The target here is a peptidylprolyl isomerase from a Bacilli bacterium (the sequence may be just one domain of it), a member of the enzyme class that flips the peptide bond before proline between cis and trans. The binder is a 94-residue helical minibinder. Nobody has measured binding for any of this: the structures and the effects I describe all come out of a structure prediction model.

Target: MKKIYFFTLIMLILTACNSTTISLVELDELPENVEEKMDQNATLQKINSGEKVSYIVYKSRSDVEGTFEKEGTKLIVKLNESGEGDEEKAHFFRLTKSKDADVEYMEVQINGEPVPFDVIVISGE

Starting binder: QLSKEDLKEFISLFSTIVSYFPNSEKLQNFARNLIKAVKSDRFTSEDMENFKKNWEEFKEFARAHAKRKSDRRKLERLFEEMDEILDRLEEAAQ

In the modelled complex, the binder uses its first two helices and the loop between them. On helix 1, Ser15 and Ser19 hydrogen-bond through their side chains to the backbone of the target's Ile122 and Ile120, and Val18 rests against both isoleucines. In the loop, Pro22 touches the target's Phe117, and Asn23 pairs backbone to backbone with the target's Met106. Helix 2 opens with Glu25, which forms salt bridges with the target's Lys46 and Lys97 and a backbone pairing with its Glu104. Further along, Gln28, Arg32, Ile35 and Lys39 cover a stretch from the target's Lys46 to its Gly124. Each mutant below is compared with the incumbent, meaning the best design up to that point.

N23F + K26W is likely a setback, and a large one, so the incumbent stays. Asn23 (loop) and Lys26 (early helix 2) both make backbone hydrogen bonds, to the target's Met106 and Glu104, and Lys26 also lies against Glu104. With both swaps in, the model can't place the binder reliably, so there are no new contacts to read. Two bulky aromatics may simply be too large for this close-fitting stretch, but the pair doesn't tell you which one hurts.

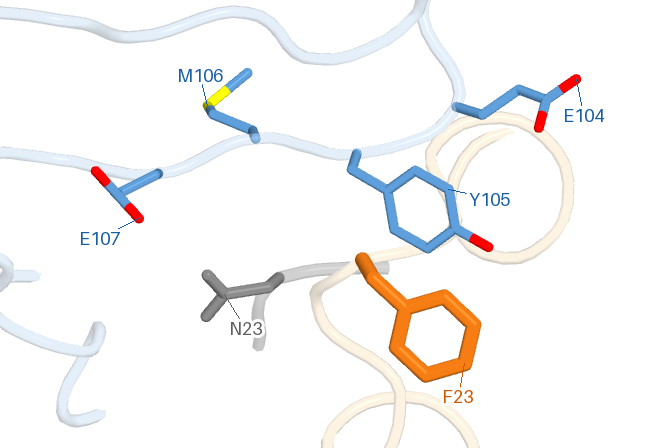
N23F laid onto the earlier design's pose, with the old side chain in gray, the new one in orange and the target's Glu104, Tyr105, Met106 and Glu107 in blue. These views use one predicted model apiece and draw its polar contacts as dashes; the text follows the consensus of the predictions, so the two can differ.

E25N vs. the incumbent: much weaker, by prediction. Glu25 is the residue with salt bridges to the target's Lys46 and Lys97, and it also packs along the target's Val103 to Met106. Asn is polar but neutral, so it can't form those salt bridges, which is a plausible reason for the drop. The predicted placement is no longer trustworthy, and the starting design remains the incumbent.

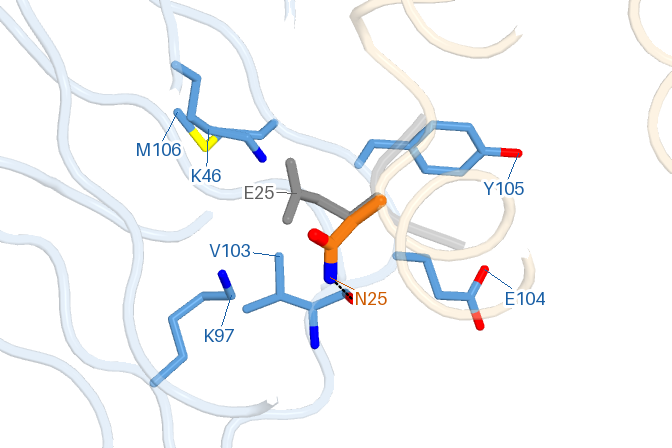
E25N with the target's Lys46, Lys97, Val103, Glu104, Tyr105 and Met106.

E25L + R32K: predicted binding deteriorates versus the incumbent, though this time the complex holds together. Leu25 keeps the packing on the target's Val103 to Met106 and the backbone pairing with Glu104, but the salt bridges to the two lysines are gone. At position 32, in the middle of helix 2, Arg packs on the target's Gly50, Glu51 and Ile122, while Lys hydrogen-bonds to the backbone of Gly50 and keeps only Ile122 as a packing partner. The missing charge at 25 probably matters, but the swap at 32 could share the blame. Neither is carried forward.

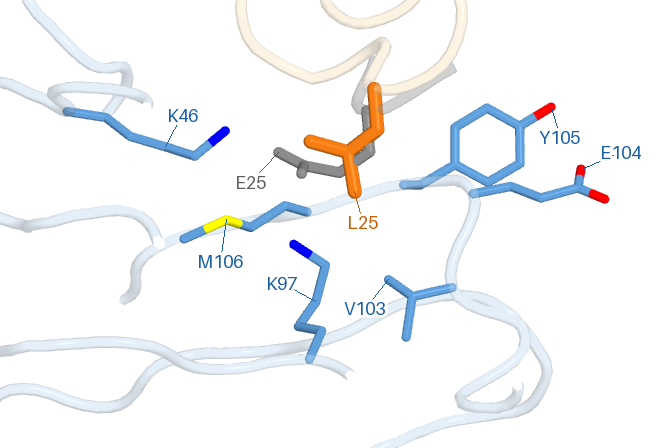
E25L with the target's Lys46, Lys97, Val103, Glu104, Tyr105 and Met106.

Predicted affinity following E25R + R32L turns out much lower. Arg25 puts a positive charge where Glu25 had been pairing with two target lysines, so repulsion is a reasonable guess. Leu32 replaces the Arg that lies over the target's Gly50, Glu51 and Ile122. No dependable pose comes back, so Leu32 can't be judged separately, and the incumbent is unchanged.

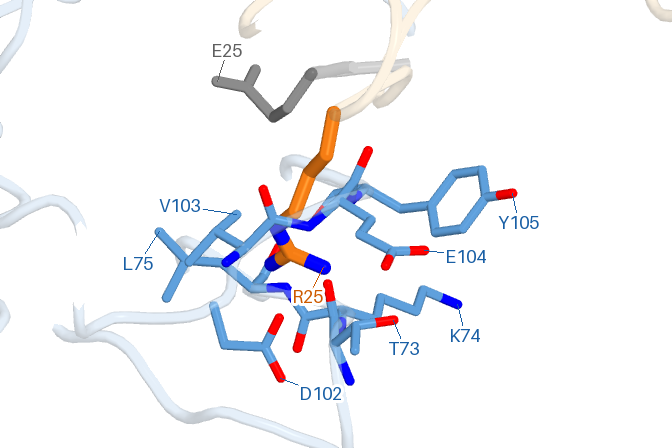
E25R laid onto the earlier design's pose, with the target's Thr73, Lys74, Leu75, Asp102, Val103, Glu104 and Tyr105.

When you put N23K into the binder, predicted affinity for the target falls a long way. This is a single swap, so the loss belongs to position 23. Asn23 pairs with the target's Met106 through its backbone, which Lys could do in principle, so the side chain must be the trouble. Lys is longer and charged, and its size is the likelier problem, given that the mutant with Phe here also failed. Asn23 stays.

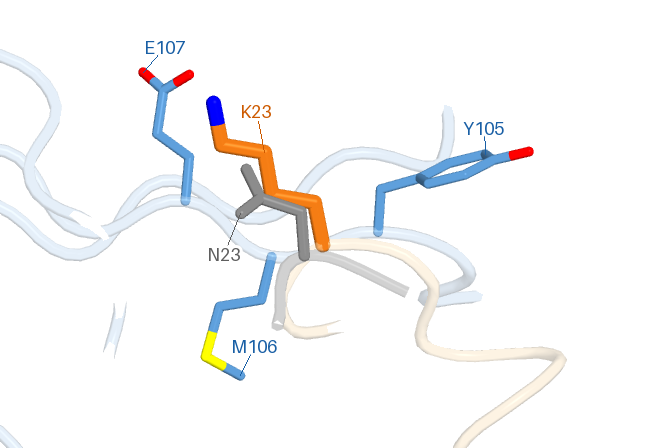
N23K laid onto the earlier design's pose, with the target's Tyr105, Met106 and Glu107.

E25D + I35M is likely a setback, again a large one. Asp keeps the negative charge that faces the target's Lys46 and Lys97 but is one carbon shorter than Glu, so it may not reach as well. Ile35, further down helix 2, packs on the target's Ile122 and Gly124, and Met is a more flexible stand-in. The model finds no reliable arrangement, and the two effects can't be separated. The incumbent keeps both original residues.

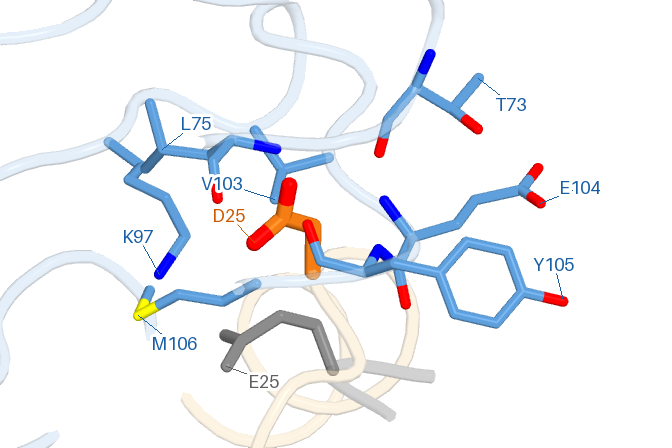
E25D laid onto the earlier design's pose, with the target's Thr73, Leu75, Lys97, Val103, Glu104, Tyr105 and Met106.

P22Y + K26P vs. the incumbent: far weaker, by prediction. Pro22 sits in the loop against the target's Phe117, and Lys26 pairs with the backbone of the target's Glu104. Proline has no backbone NH to give, so K26P is a risky swap in a helix that relies on backbone pairing. Tyr22 is also much larger than Pro. The predicted pose falls apart, and either swap could be responsible, so neither is kept.

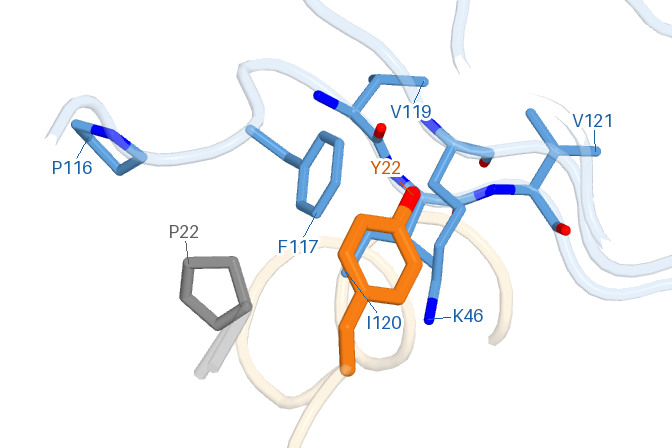
P22Y laid onto the earlier design's pose, with the target's Lys46, Pro116, Phe117, Val119, Ile120 and Val121.

S15Y: predicted binding deteriorates versus the incumbent. Tyr15, on helix 1, keeps the side-chain hydrogen bond to the backbone of the target's Ile122 and adds packing on that residue. Elsewhere, though, Ser19 loses its hydrogen bond to the backbone of Ile120, Pro22 loses Phe117 and Glu25 loses Val103. The likely story is that a big ring gains locally but shifts its neighbours off their contacts. Ser15 stays.

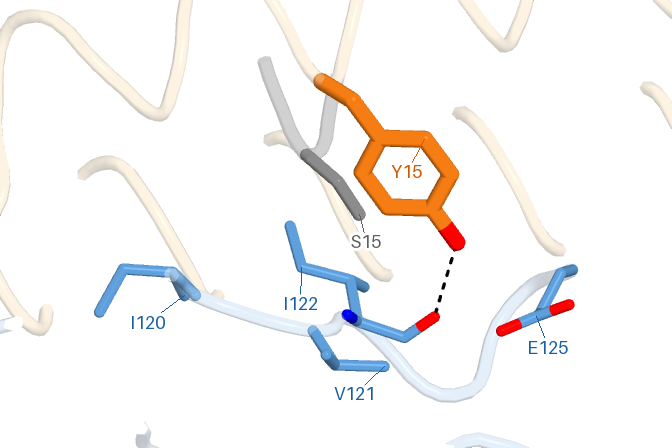
S15Y with the target's Ile120, Val121, Ile122 and Glu125.

Predicted affinity following P22F turns out much lower. Phe against the target's Phe117 sounds appealing on paper, but the model loses confidence in the whole placement. As the only swap here, it puts the loss on position 22. Phe is much bulkier than Pro, which may be more than this tight loop can take. The incumbent is still the starting design.

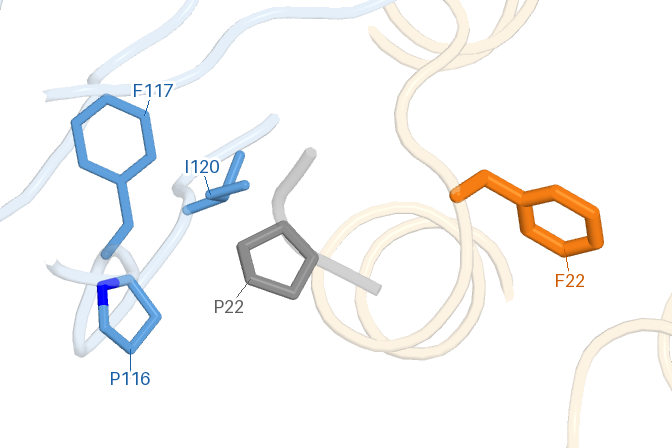
P22F laid onto the earlier design's pose, with the target's Pro116, Phe117 and Ile120.

When you put Q28S + K36M into the binder, predicted affinity for the target holds. On helix 2, Gln28 hydrogen-bonds to the target's Lys46 and packs on Ile120 and Ile122; Ser28 has only a hydrogen bond to Asn48. Lys36 has little contact with the target, whereas Met36 packs on Gly124. Ser19 picks up Val119 and Ile35 drops Gly124. The gains and losses seem to cancel, and since nothing improves, neither swap is carried forward.

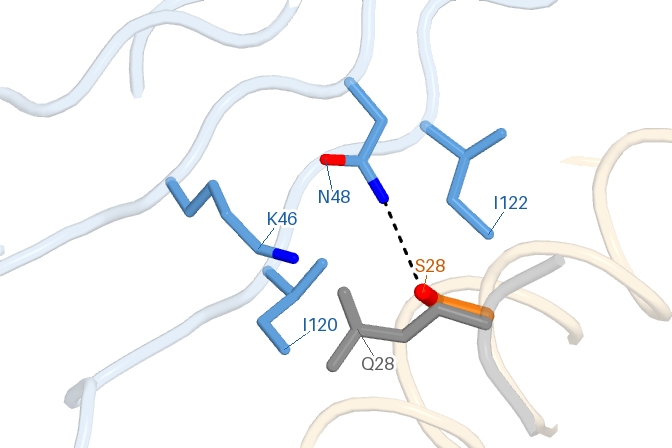
Q28S with the target's Lys46, Asn48, Ile120 and Ile122.

R32V is likely an improvement, and it becomes the new incumbent. Val32 still packs on the target's Gly50 and Ile122 but gives up Glu51, which the binder's Asn29 now touches instead. Glu25 gains packing on Lys97 and loses Met106, and Lys39 adds a hydrogen bond to the backbone of Gly124. A small nonpolar side chain probably suits the glycine and isoleucine better than a long charged one does.

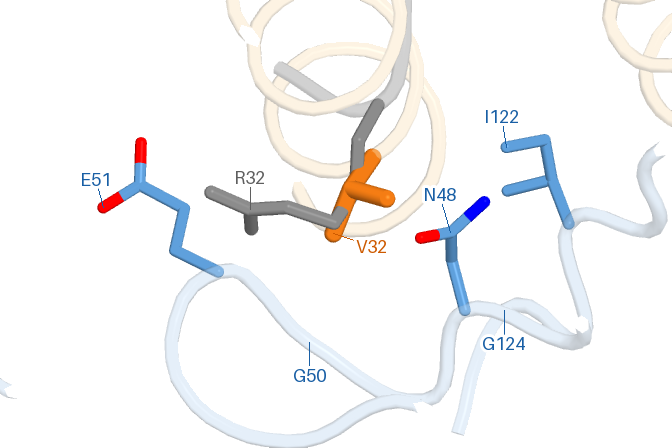
R32V with the target's Asn48, Gly50, Glu51, Ile122 and Gly124.

S15E + N33R vs. the incumbent: far stronger, by prediction, so both swaps join R32V. Glu15 keeps the hydrogen bond to the backbone of the target's Ile122 and now packs on Val121 and Ile122. On helix 2, Asn33 hydrogen-bonds to the target's Glu51, and Arg33 turns that into a salt bridge. Opposite charges make the second change easy to rationalise, but the swaps arrive together, so the credit can't be divided. There is a cost, too: Ser19 and Asn23 lose side-chain hydrogen bonds to the backbones of Ile120 and Met106.

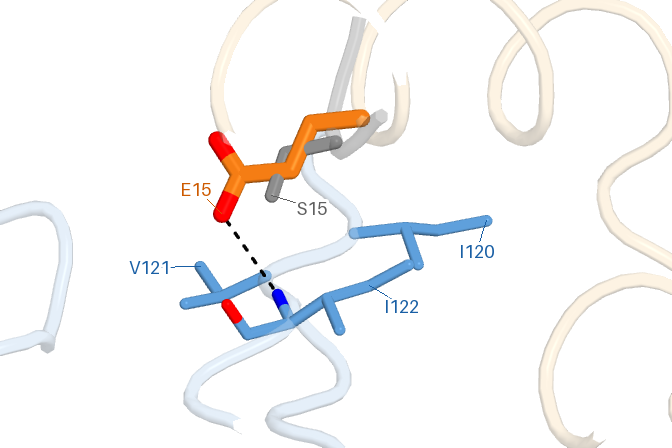
S15E with the target's Ile120, Val121 and Ile122.

E25S + K36R: predicted binding deteriorates versus the incumbent. Ser25 keeps the backbone pairing with the target's Glu104 and some packing on Tyr105, but loses the salt bridges to Lys46 and Lys97 and the packing on Lys97, Val103 and Glu104. Arg36 gains a salt bridge with Glu51 while still packing on Gly124. That gain evidently doesn't make up the difference, most likely because Ser is both uncharged and small. Both swaps are dropped.

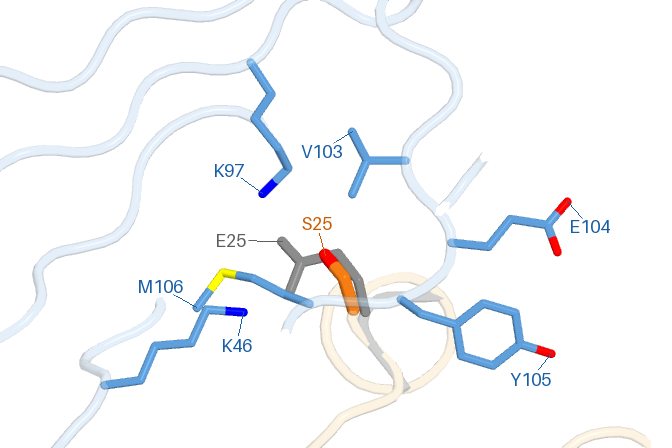
E25S with the target's Lys46, Lys97, Val103, Glu104, Tyr105 and Met106.

Predicted affinity following S19N + F51L turns out higher, and both swaps are carried forward. In the incumbent, Ser19 has little to do with the target's Ile120. Asn19 packs on it and hydrogen-bonds to its backbone, perhaps because its side chain is longer. Position 51, on helix 3, has no steady target contact with either residue. Pro22 gains Ile120 and Asn23 recovers its side-chain hydrogen bond to the backbone of Met106, while Glu15 and Val18 both lose Ile122.

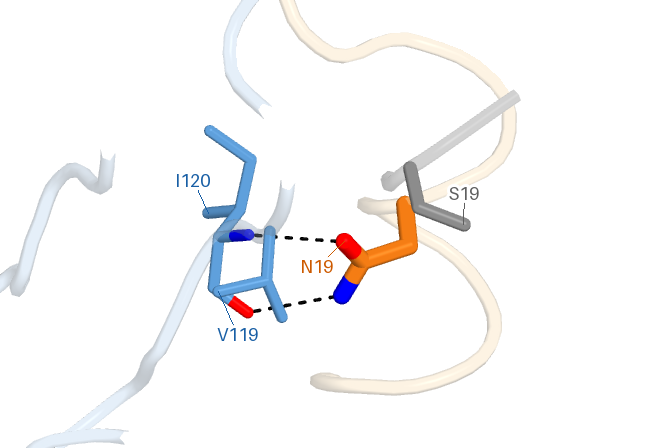
S19N with the target's Val119 and Ile120.

When you put N19S into the binder, predicted affinity for the target falls. This undoes one of the last two swaps and leaves Leu51 in place, so it shows that Asn19 matters in this background. Ser19 has no steady contact with the target. The side-chain hydrogen bonds from Asn23 to the backbone of Met106 and from Lys39 to the backbone of Gly124 go as well. Ser is probably too short to do Asn's job here. Asn19 stays.

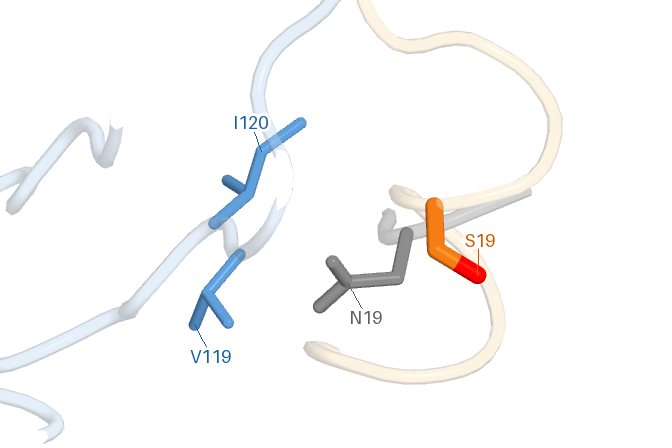
N19S with the target's Val119 and Ile120.

K36R is likely a wash. In the current incumbent, Lys36 forms a salt bridge with the target's Glu51, and Arg36 forms the same one. Both side chains are long and positively charged, so like replaces like. The incumbent keeps Lys.

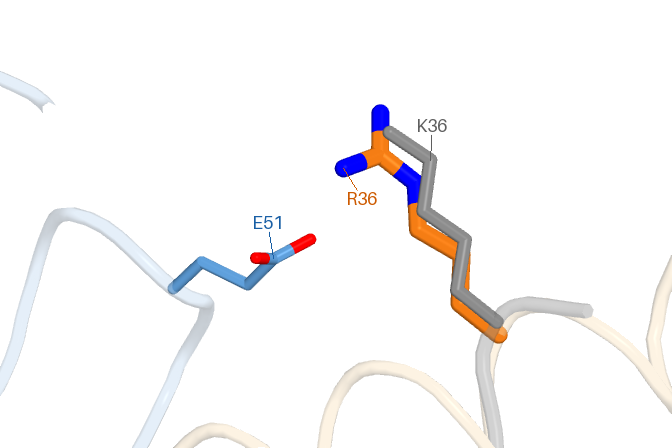
K36R with the target's Glu51.

Q1S vs. the incumbent: equivalent, by prediction. Residue 1 is at the binder's loose N-terminal end, with no steady contact to the target before or after the swap. Trading one polar side chain for another out there gives the interface nothing to respond to. Gln1 stays.

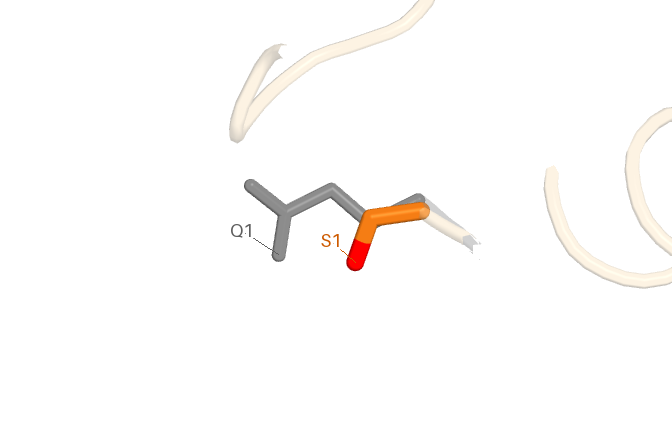
Q1S, with no target residue close enough to be drawn.

E15Q + K36V: predicted binding holds steady versus the incumbent. Gln15 keeps the hydrogen bond to the backbone of the target's Ile122 and packs on Ile120, Val121 and Ile122, where Glu15 packs on Val121 alone. Val36 gives up the salt bridge with Glu51 and has almost no contact with it. The extra packing may offset the lost charge pair. Neither swap is adopted.

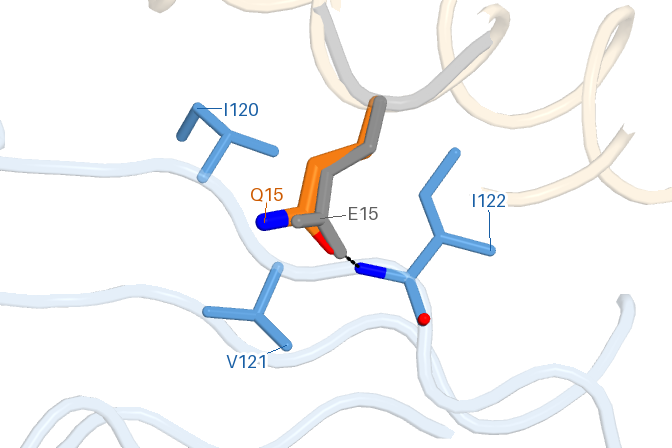
E15Q with the target's Ile120, Val121 and Ile122.

Predicted affinity following V18A + E25L turns out unchanged. Ala18 still packs on the target's Ile120. Leu25 again loses the salt bridges to Lys46 and Lys97, but it packs on Leu75, Lys97, Val103, Tyr105 and Met106 and keeps the backbone pairing with Glu104. Lys26 also gains a salt bridge with Glu104, while Ile35 loses Ile122. The broader nonpolar contact may be paying for the missing charge. The incumbent stands.

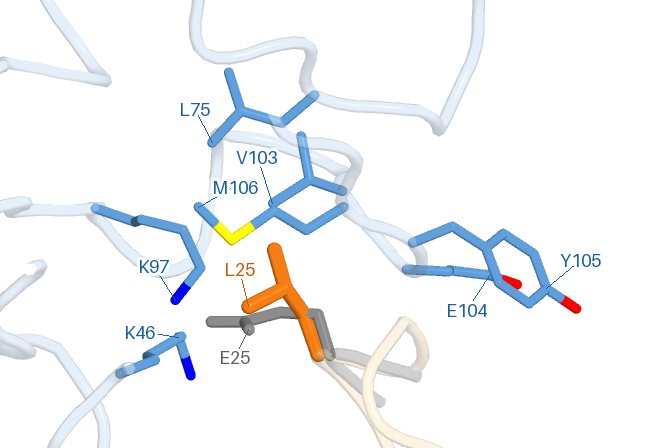
E25L with the target's Lys46, Leu75, Lys97, Val103, Glu104, Tyr105 and Met106.

That leaves the incumbent with S15E, S19N, R32V, N33R and F51L as the best design overall, predicted to bind far more strongly than the starting one.

Final binder: QLSKEDLKEFISLFETIVNYFPNSEKLQNFAVRLIKAVKSDRFTSEDMENLKKNWEEFKEFARAHAKRKSDRRKLERLFEEMDEILDRLEEAAQ

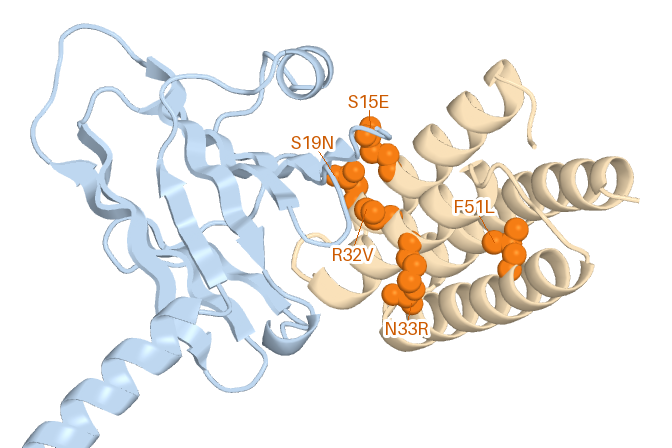
The whole final complex, with the target in pale blue, the binder in pale orange and the side chains that differ from the start as orange spheres.

So what does this target want from a binder? The predictions favor treating the loop and the start of helix 2 as the part to leave alone. Keep Pro22 and Asn23: Phe at 22 and Lys at 23 each undo the predicted complex on their own, so avoid bulk there. Lys26 pairs with the target's Glu104 through its backbone, and both mutants that change it fail badly, though always with a second swap in play.

At position 25, Glu is the safest choice, because it answers the target's Lys46 and Lys97. Asn fails badly by itself, and Asp, Arg and Ser all do worse in company. Leu is the interesting case: worse in the starting background, level in the last one, each time with a partner swap.

On helix 1, position 15 wants a polar side chain that can hydrogen-bond to the backbone of the target's Ile122 and pack nearby. Glu and Gln look interchangeable, with the caveat that Gln was paired with K36V, and Tyr is too disruptive. Position 19 favors Asn over Ser for reaching Ile120. Position 18 needs only something small and nonpolar, since Ala appears to do as well as Val.

Further down helix 2, a small nonpolar residue such as Val suits position 32, over the target's Gly50. Arg33 is a sensible match for the acidic Glu51, though its own share of the gain is unproven. Position 36 is forgiving: Lys and Arg are equivalent, and Met or Val causes no net loss in the pairs that include them. Ser at 28 also passes, in one such pair. Ile35 is best left as it is, since its only replacement, Met, came with E25D in a mutant that failed.